User: The target is a thioredoxin-related protein from an unclassified Mucilaginibacter.

Target sequence: MKKILVFLSLIIIAGCSQAQDAAVKNPSPSIQNIPAFHILSKDSVYITNANLKKGKAVMFVYFSPDCSHCQRLMYELKPHITDFKNIQIVLVTFTQINMLKMLKEFHRDYVFAAQPNVLMGTEYPDYKIQRYYSVATTPYIAIYGRNGKLVEAFDKSPKVPELIAAVKKAE

Starting minibinder: SEERRKKMRALFRILDAVMKFFAQGGEEDFEKLLEIIRKVIENNPELEDIDPKKLAKKLKKILKAHRDDKDEVQYQVFEELEELL

Here is the predicted structure of the unmutated complex.
């Protein structure tokens, strides 16, 4: 067997280890503040920063209803809903096709997304939040503290205990 | 797609069943694990393309390797199920 195949096998093993390191190290100064957002809800209502309560932590989740890791995150968060009760949550997608239907189905199918402290919508066609975080894969998570400054970001789905720890730090 | 989303929701039913089996301390009982997987597949047409024996073999290895870490089991079982999507 050629040495190249052996090295590719080692890379695959290292890739599995990389799946557990979701935290963004040394996040850019450009994402330190809560971004301006403008999203359309499942009920055809626009949601903006005016819907956020002042002096309260906020967690942004950039997602897709079709993304398996986004679906898993929502599924895994179900038994931990109370750990997020003291923050505001904004679920942002870019979904264009059948966007209201997909948002209604996601709200129906994932209890975490249906909680009263969760605002959900699509930013299509603006992609402002996608560009703000330079989102390459979903989910992307950014958590802001009570002072409106970034506490932690995750550029891939974190394990639930890591996410809860960041939320507790921010709230 | 709607088909892909339906399949993923059906795969979560395997995840639920496997995690209940794991919580009961059953990770040594391959035949029980296989039976659990077969029952979920039989009740969910979206999963008809899944080989239950191959899946049960992979999941048993995960359950044994991480028997003291429920969160790691759930994470790794999901990774295997996603490959079936």
């Amino acid at each position: 067997m050629k040495k190249i195949l052996v090295f590719l096998s080692l890379i695959i093993i290292a890739g599995c280890s990389q799946a557990q390191d979701a935290a963004v190290k040394n996040p850019s100064p450009s994402i330190q503040n809560i971004p301006a957002f403008h999203i359309l809800s499942k009920d055809s209502v626009y949601i903006t920063n005016a819907n956020l309560k002042k002096g309260k932590a906020v967690m942004f989740v950039y997602f897709s209803p079709d993304c398996s890791h986004c679906q898993r995150l929502m599924y895994e968060l179900k038994p931990h809903i109370t750990d997020f009760k003291n923050i505001q949550i904004v679920l942002v997608t870019f979904t264009q096709i059948n966007m209201l239907k997909m948002l209604k189905e996601f709200h129906r199918d994932y209890v975490f997304a249906a909680q009263p402290n969760v605002l959900m919508g699509t930013e299509y066609p603006d992609y402002k939040i996608q560009r703000y975080y330079s989102v390459a894969t979903t989910p992307y998570i950014a958590i802001y503290g009570r002072n409106g400054k970034l506490v932690e970001a995750f550029d891939k789905s974190p394990k639930v205990p890591e996410l809860i720890a960041a939320v507790k730090k921010a709230e | 797609s709607e088909e892909r989303r339906k399949k993923m929701r059906a795969l979560f039913r395997i995840l639920d069943a496997v995690m209940k089996f794991f919580a009961q301390g059953g990770e040594e009982d391959f035949e029980k694990l296989l039976e659990i997987i077969r029952k979920v597949i039989e009740n969910n047409p979206e999963l008809e393309d899944i080989d239950p024996k191959k899946l049960a073999k992979k999941l048993k290895k995960i359950l044994k390797a991480h028997r003291d870490d429920k969160d790691e089991v759930q994470y790794q079982v999901f990774e295997e199920l996603e490959e079936l999507l």

Expert: All structures and binding effects here are computed, not measured.

User: The first variant mutates the binder with R5T, D16M and F78D. Arg5 forms salt bridges with target Asp66 and Glu105, Asp16 hydrogen-bonds to target Tyr75, and Phe78 rests against target Ser68 and Arg72. Which way, if any, does binding move?

Expert: Predicted binding deteriorates, so the starting design remains the running best. No reliable pose emerges, and no single mutation can be blamed.

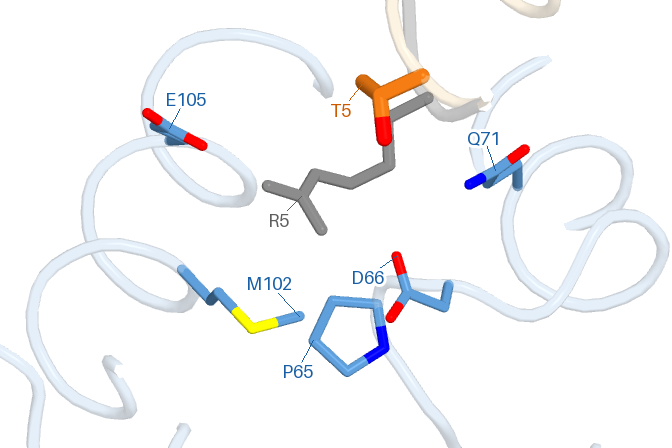
R5T overlaid on the earlier pose near target Asp66, Met102 and Glu105, with the old side chain gray, the new orange and target residues blue. The close-ups each come from a single predicted structure, whose polar contacts are dashed; the text goes by what most predictions agree on, which may be fewer bonds.

User: Binder Glu82, in helix 4, hydrogen-bonds to target Ser68 and His69. Is E82Q worse than the running best?

Expert: Yes, it is predicted to be worse. Its placement is uncertain, but glutamine is similar in size, suggesting that the negative charge matters.

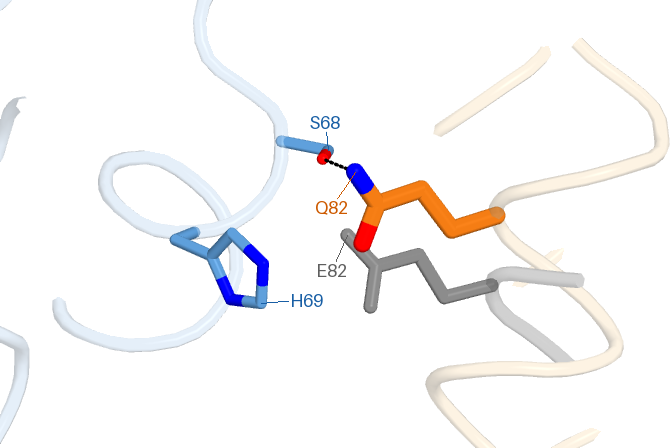
E82Q beside target Ser68 and His69.

User: Binder Gln74, in helix 4, grazes target Tyr75 and Glu76. Should Q74I be considered a downgrade?

Expert: Yes, a predicted downgrade. There is no dependable pose, and those faint contacts do not explain the loss.

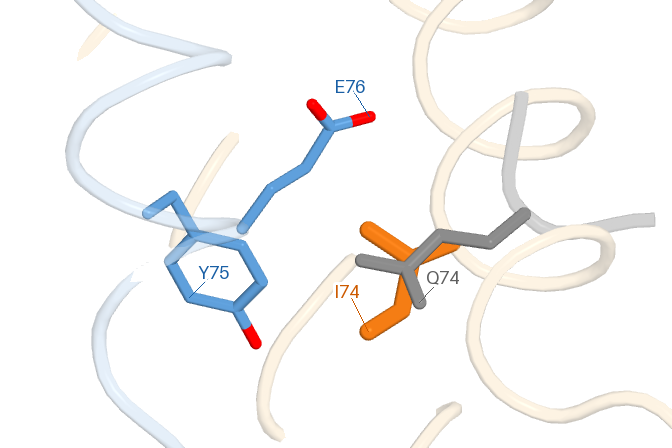
Q74I beside target Tyr75 and Glu76.

User: Binder Leu11, in helix 1, has no lasting target contact. True or false: L11K and the running best bind about equally?

Expert: False; the variant is expected to bind worse. Its position is unresolved, though lysine may disturb the binder's own hydrophobic packing.

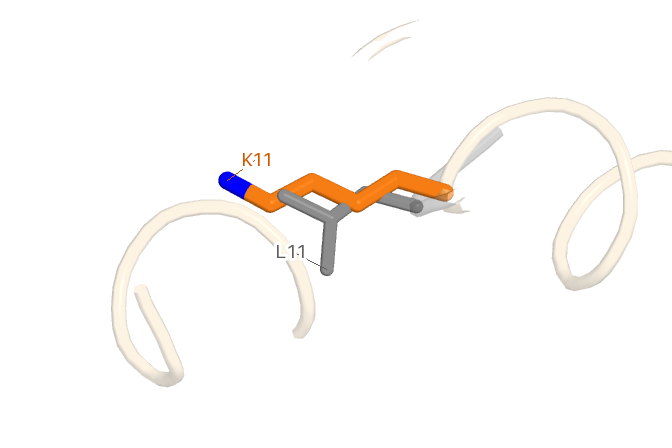
L11K, with no target residue close enough to draw.

User: Next come Y75V, E79R and E82M. Binder Tyr75 lies against target Arg72 and Lys159, Glu79 pairs with target Arg72, and Glu82 bonds to target Ser68 and His69. Does this variant bind less or more avidly?

Expert: Less avidly, by prediction, with no settled pose. The new arginine might repel target Arg72, but its effect is not isolated.

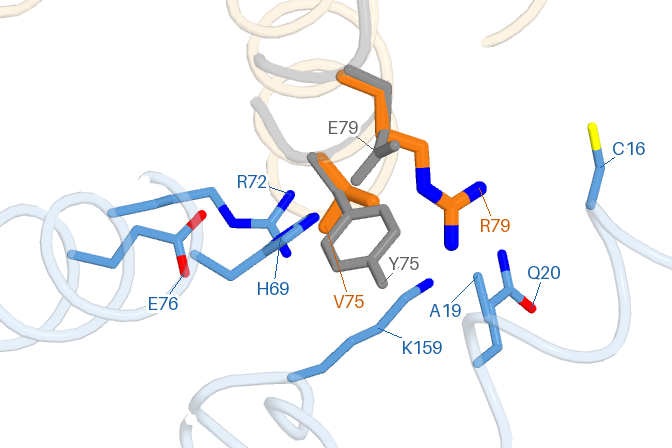
Y75V and E79R overlaid on the earlier pose near target His69, Arg72, Glu76 and Lys159.

User: Binder Pro52, in helix 3, makes no regular target contact. Which way does P52A move binding, if at all?

Expert: Predicted binding is about the same, although the pose is uncertain. The proline seems dispensable, and the starting design remains the running best.

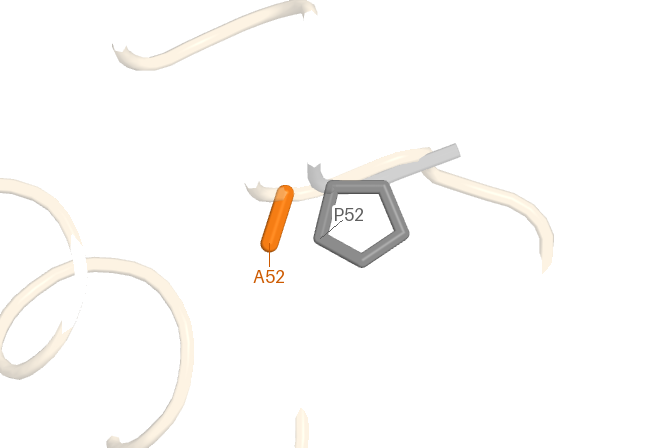
P52A, with no target residue close enough to draw.

User: Now take L15M, L81V and L84F. Binder Leu15, in helix 1, touches target Tyr75, while Leu81 and Leu84, in helix 4, lack consistent target contacts. Is this variant worse?

Expert: No, it is predicted to be far better and becomes the running best. Of the three, still only Met15 touches the target, at Tyr75. Binder Asp71 gains a hydrogen bond to target His80 and packing against Pro161, while binder Arg5 loses its bridge to target Glu105. Repacking may seat the helices better, but the credit belongs to the set.

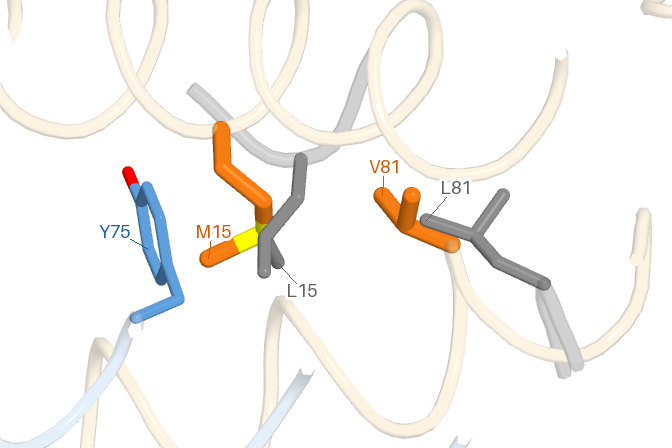
L15M and L81V, shown with target Tyr75.

User: Consider L11K, Y75R and E79D. Binder Leu11 has no regular target partner, Tyr75 meets target Arg72 and Lys159, and Glu79 bridges to that arginine. Is this a downgrade?

Expert: Yes, a large predicted downgrade. With no trustworthy pose, contacts cannot show why.

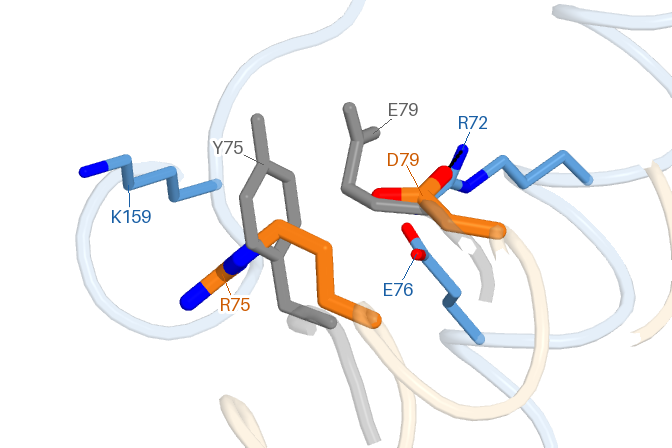
Y75R and E79D near target Arg72, Glu76 and Lys159.

User: Next are M8S, Y75W and E82D. Binder Met8 touches target Ser68 and Gln71, Tyr75 meets target Arg72 and Lys159, and Glu82 now bridges to that arginine. True or false: binding stays about equal?

Expert: False; computed binding is far worse, and no clear pose emerges. Serine's lost packing, tryptophan's bulk or aspartate's shorter reach could each contribute.

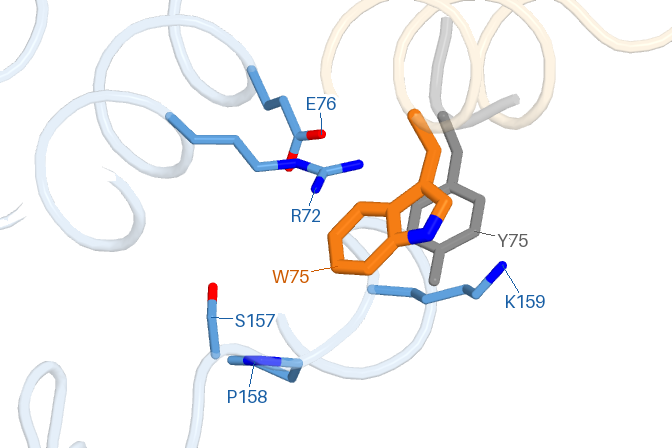
Y75W near target Arg72, Glu76 and Lys159.

User: Binder Glu79 forms a salt bridge with target Arg72. With E79D alone, does the variant bind less or more avidly?

Expert: Far less avidly, in the prediction. The bridge survives, but binder Gln74 loses its contacts with target Glu76, and binder Asp71 leaves target Pro161. Holding the bridge with a shorter side chain may pull helix 4 out of position.

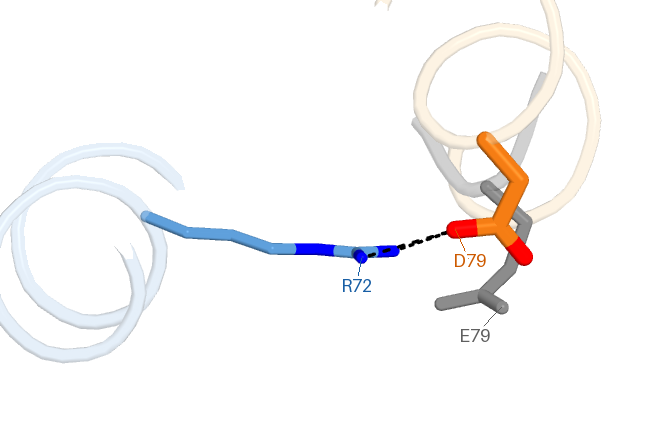
E79D beside target Arg72.

User: Now take L11K, F12K and Y75R. Binder Leu11 lacks a stable target contact, Phe12 nestles against target Gln71, Tyr75 and Tyr110, and binder Tyr75 meets target Arg72 and Lys159. How does binding change, if at all?

Expert: Predicted binding deteriorates sharply. The binder cannot be placed reliably, and the three effects cannot be separated.

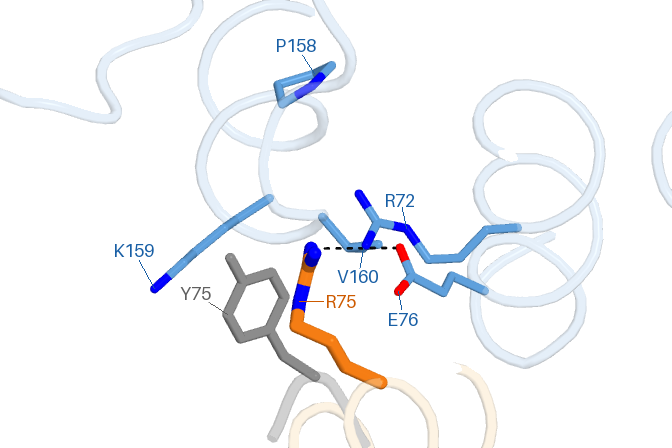
Y75R near target Arg72, Glu76, Lys159 and Val160.

User: Besides that packing, binder Tyr75 shares a backbone hydrogen bond with target Arg72. Is Y75R alone worse than the running best?

Expert: Yes, it is modelled as far worse. Arginine still touches target Arg72 and Lys159, but brings like charge close to Arg72, and binder Glu72 loses its bridge to target Lys159. An uncharged ring probably suits these positive neighbours better.

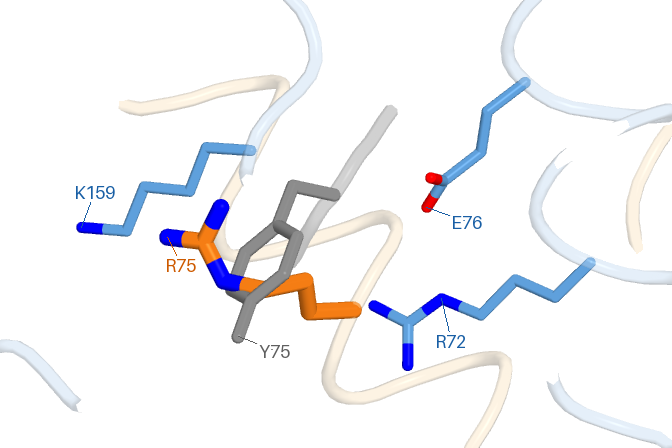
Y75R beside target Arg72, Glu76 and Lys159.

User: Consider F12D, Y75R and E79D. Binder Phe12 contacts target Gln71, Tyr75 and Tyr110, while binder Tyr75 and Glu79 both engage target Arg72. Should this count as a downgrade?

Expert: Yes, a large computed downgrade, without a reliable pose. Y75R and E79D each hurt alone, so the part F12D plays is unclear.

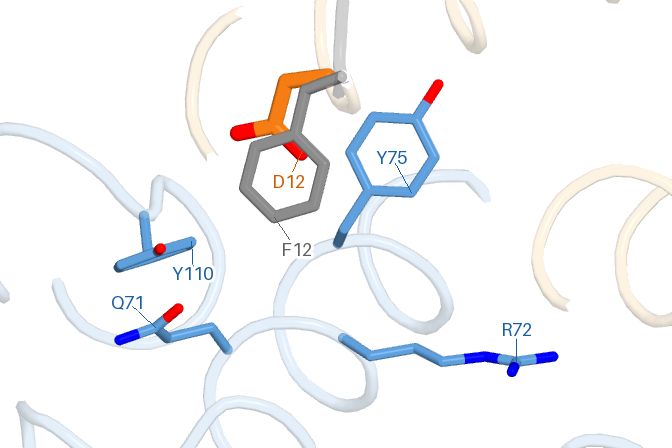
F12D overlaid on the earlier pose near target Gln71, Arg72, Tyr75 and Tyr110.

User: In the running best, binder Gln74 leans on target Glu76 and hydrogen-bonds to its backbone. True or false: Q74I here leaves binding about equal?

Expert: False; predicted binding is better, and Q74I joins the running best. Ile74 lies against target Tyr75, while binder Met8 and Phe12 gain contact with target Arg72. The same mutation hurts the starting design, so L15M, L81V and L84F may together position this hydrophobic side chain to reach the ring.

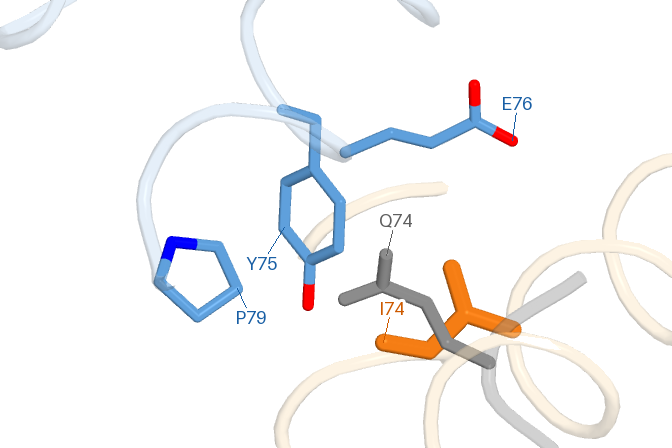
Q74I beside target Tyr75, Glu76 and Pro79.

User: Next come Y75R, E79D and E82S. Binder Tyr75 meets target Arg72 and Lys159, Glu79 bridges to that arginine, and Glu82 now hydrogen-bonds to target His69. Does this variant bind less or more avidly?

Expert: Far less avidly, as modelled. Binder Arg75 gains a salt bridge with target Glu76 but sits near the positive target Arg72. Binder Asp79 keeps its bridge, and Ser82 has no lasting contact. The added bridge apparently cannot offset the repulsion and shortened side chains.

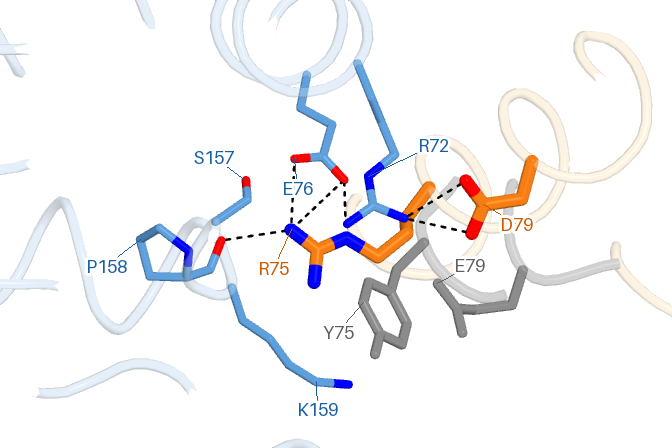
Y75R and E79D near target Arg72, Glu76, Pro158 and Lys159.

User: Now take F12K, R38E and P52A. Binder Phe12 touches target Gln71, Arg72, Tyr75 and Tyr110, while binder Arg38, in helix 2, and Pro52 lack regular target contacts. Which way, if any, does binding move?

Expert: Predicted binding improves, and all three enter the running best. Lys12 makes a backbone hydrogen bond with target Tyr75 and rests against target Asp109, while binder Glu38 and Ala52 stay off the interface. The pose shifts, moving binder Met8 from target Ser68 and Arg72 to Pro65 and Asp66. Lysine may suit the acidic Asp109, but F12K is never isolated and also appears in an earlier losing combination.

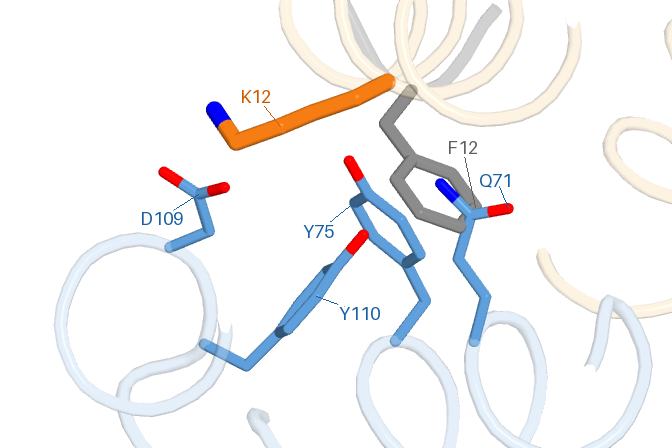
F12K, with the old binder overlaid on the new pose, near target Gln71, Tyr75, Asp109 and Tyr110.

User: Consider K12A, D71K and F78L. Binder Lys12 contacts target Tyr75 and Asp109, Asp71 contacts target His80 and Val160, and Phe78 covers target Ser68, Gln71, Arg72 and Tyr75. Is this variant worse?

Expert: Yes, it is predicted to be far worse, with no dependable pose. Smaller side chains and a reversed charge plausibly disrupt several contacts at once.

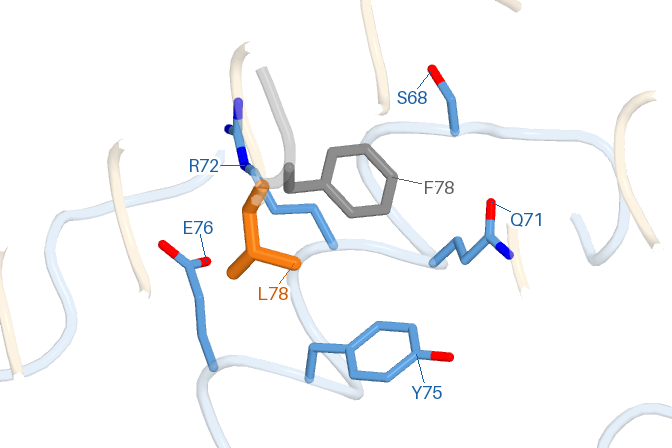
F78L overlaid on the earlier pose near target Ser68, Gln71, Arg72 and Tyr75.

User: Binder Glu82 now hydrogen-bonds to target Ser68. Is E82L a downgrade?

Expert: Yes, a large predicted downgrade. Leucine touches target Ser68 but its side chain cannot hydrogen-bond, and binder Arg4 and Met8 lose their packing against target Asp66. Together with E82Q, this suggests the site prefers glutamate's charged tip.

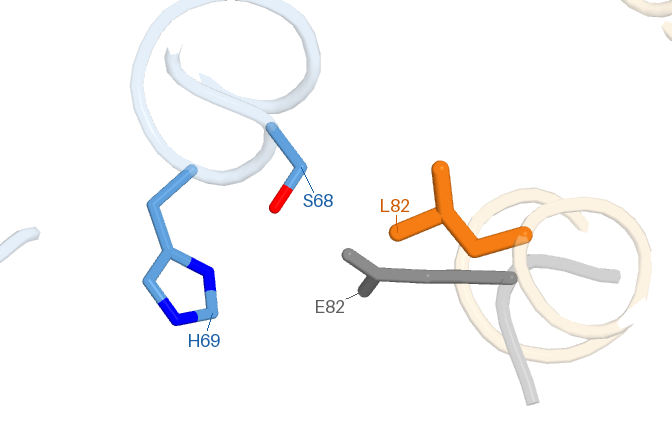
E82L beside target Ser68 and His69.

User: Which design is best overall, and what does this target want from a binder?

Expert: The best carries F12K, L15M, R38E, P52A, Q74I, L81V and L84F. It is predicted to bind far better than the start, with a confidently modelled interface.

Final sequence: SEERRKKMRALKRIMDAVMKFFAQGGEEDFEKLLEIIEKVIENNPELEDIDAKKLAKKLKKILKAHRDDKDEVIYQVFEEVEEFL

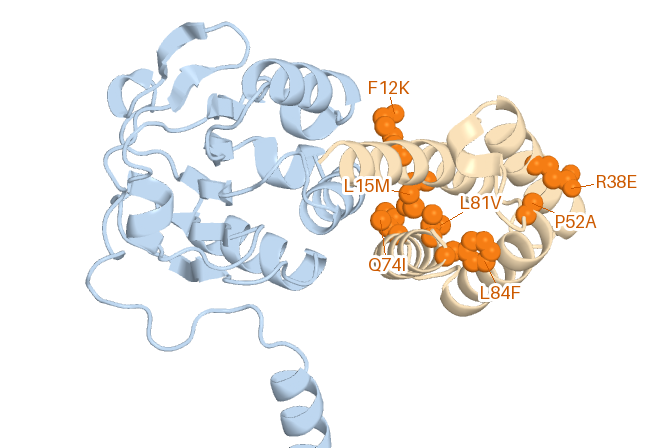
The whole final complex, with the target pale blue, the binder pale orange and side chains that differ from the start as orange spheres.

On binder helix 4, the predictions favor tyrosine at 75 and full-length glutamate at 79, both engaging target Arg72, and glutamate at 82 bonding to target Ser68. Hydrophobic isoleucine at 74, against target Tyr75, Glu76 and Pro79, is favored once L15M, L81V and L84F are present.

Other preferences rest on combined mutations and are less certain: aromatic Phe78 spanning target Ser68 to Tyr75, and Asp71 bonding to target His80. On binder helix 1, flexible Met8 lies near target Pro65 and Asp66, Lys12 reaches target Asp109, and hydrophobic Met15 and polar Asp16 meet target Tyr75.

The predictions argue against arginine at binder position 75, lysine at 11, a shorter acid at 79 and an uncharged residue at 82. They favor side chains that fit the whole interface, since keeping or adding one salt bridge can cost contacts elsewhere.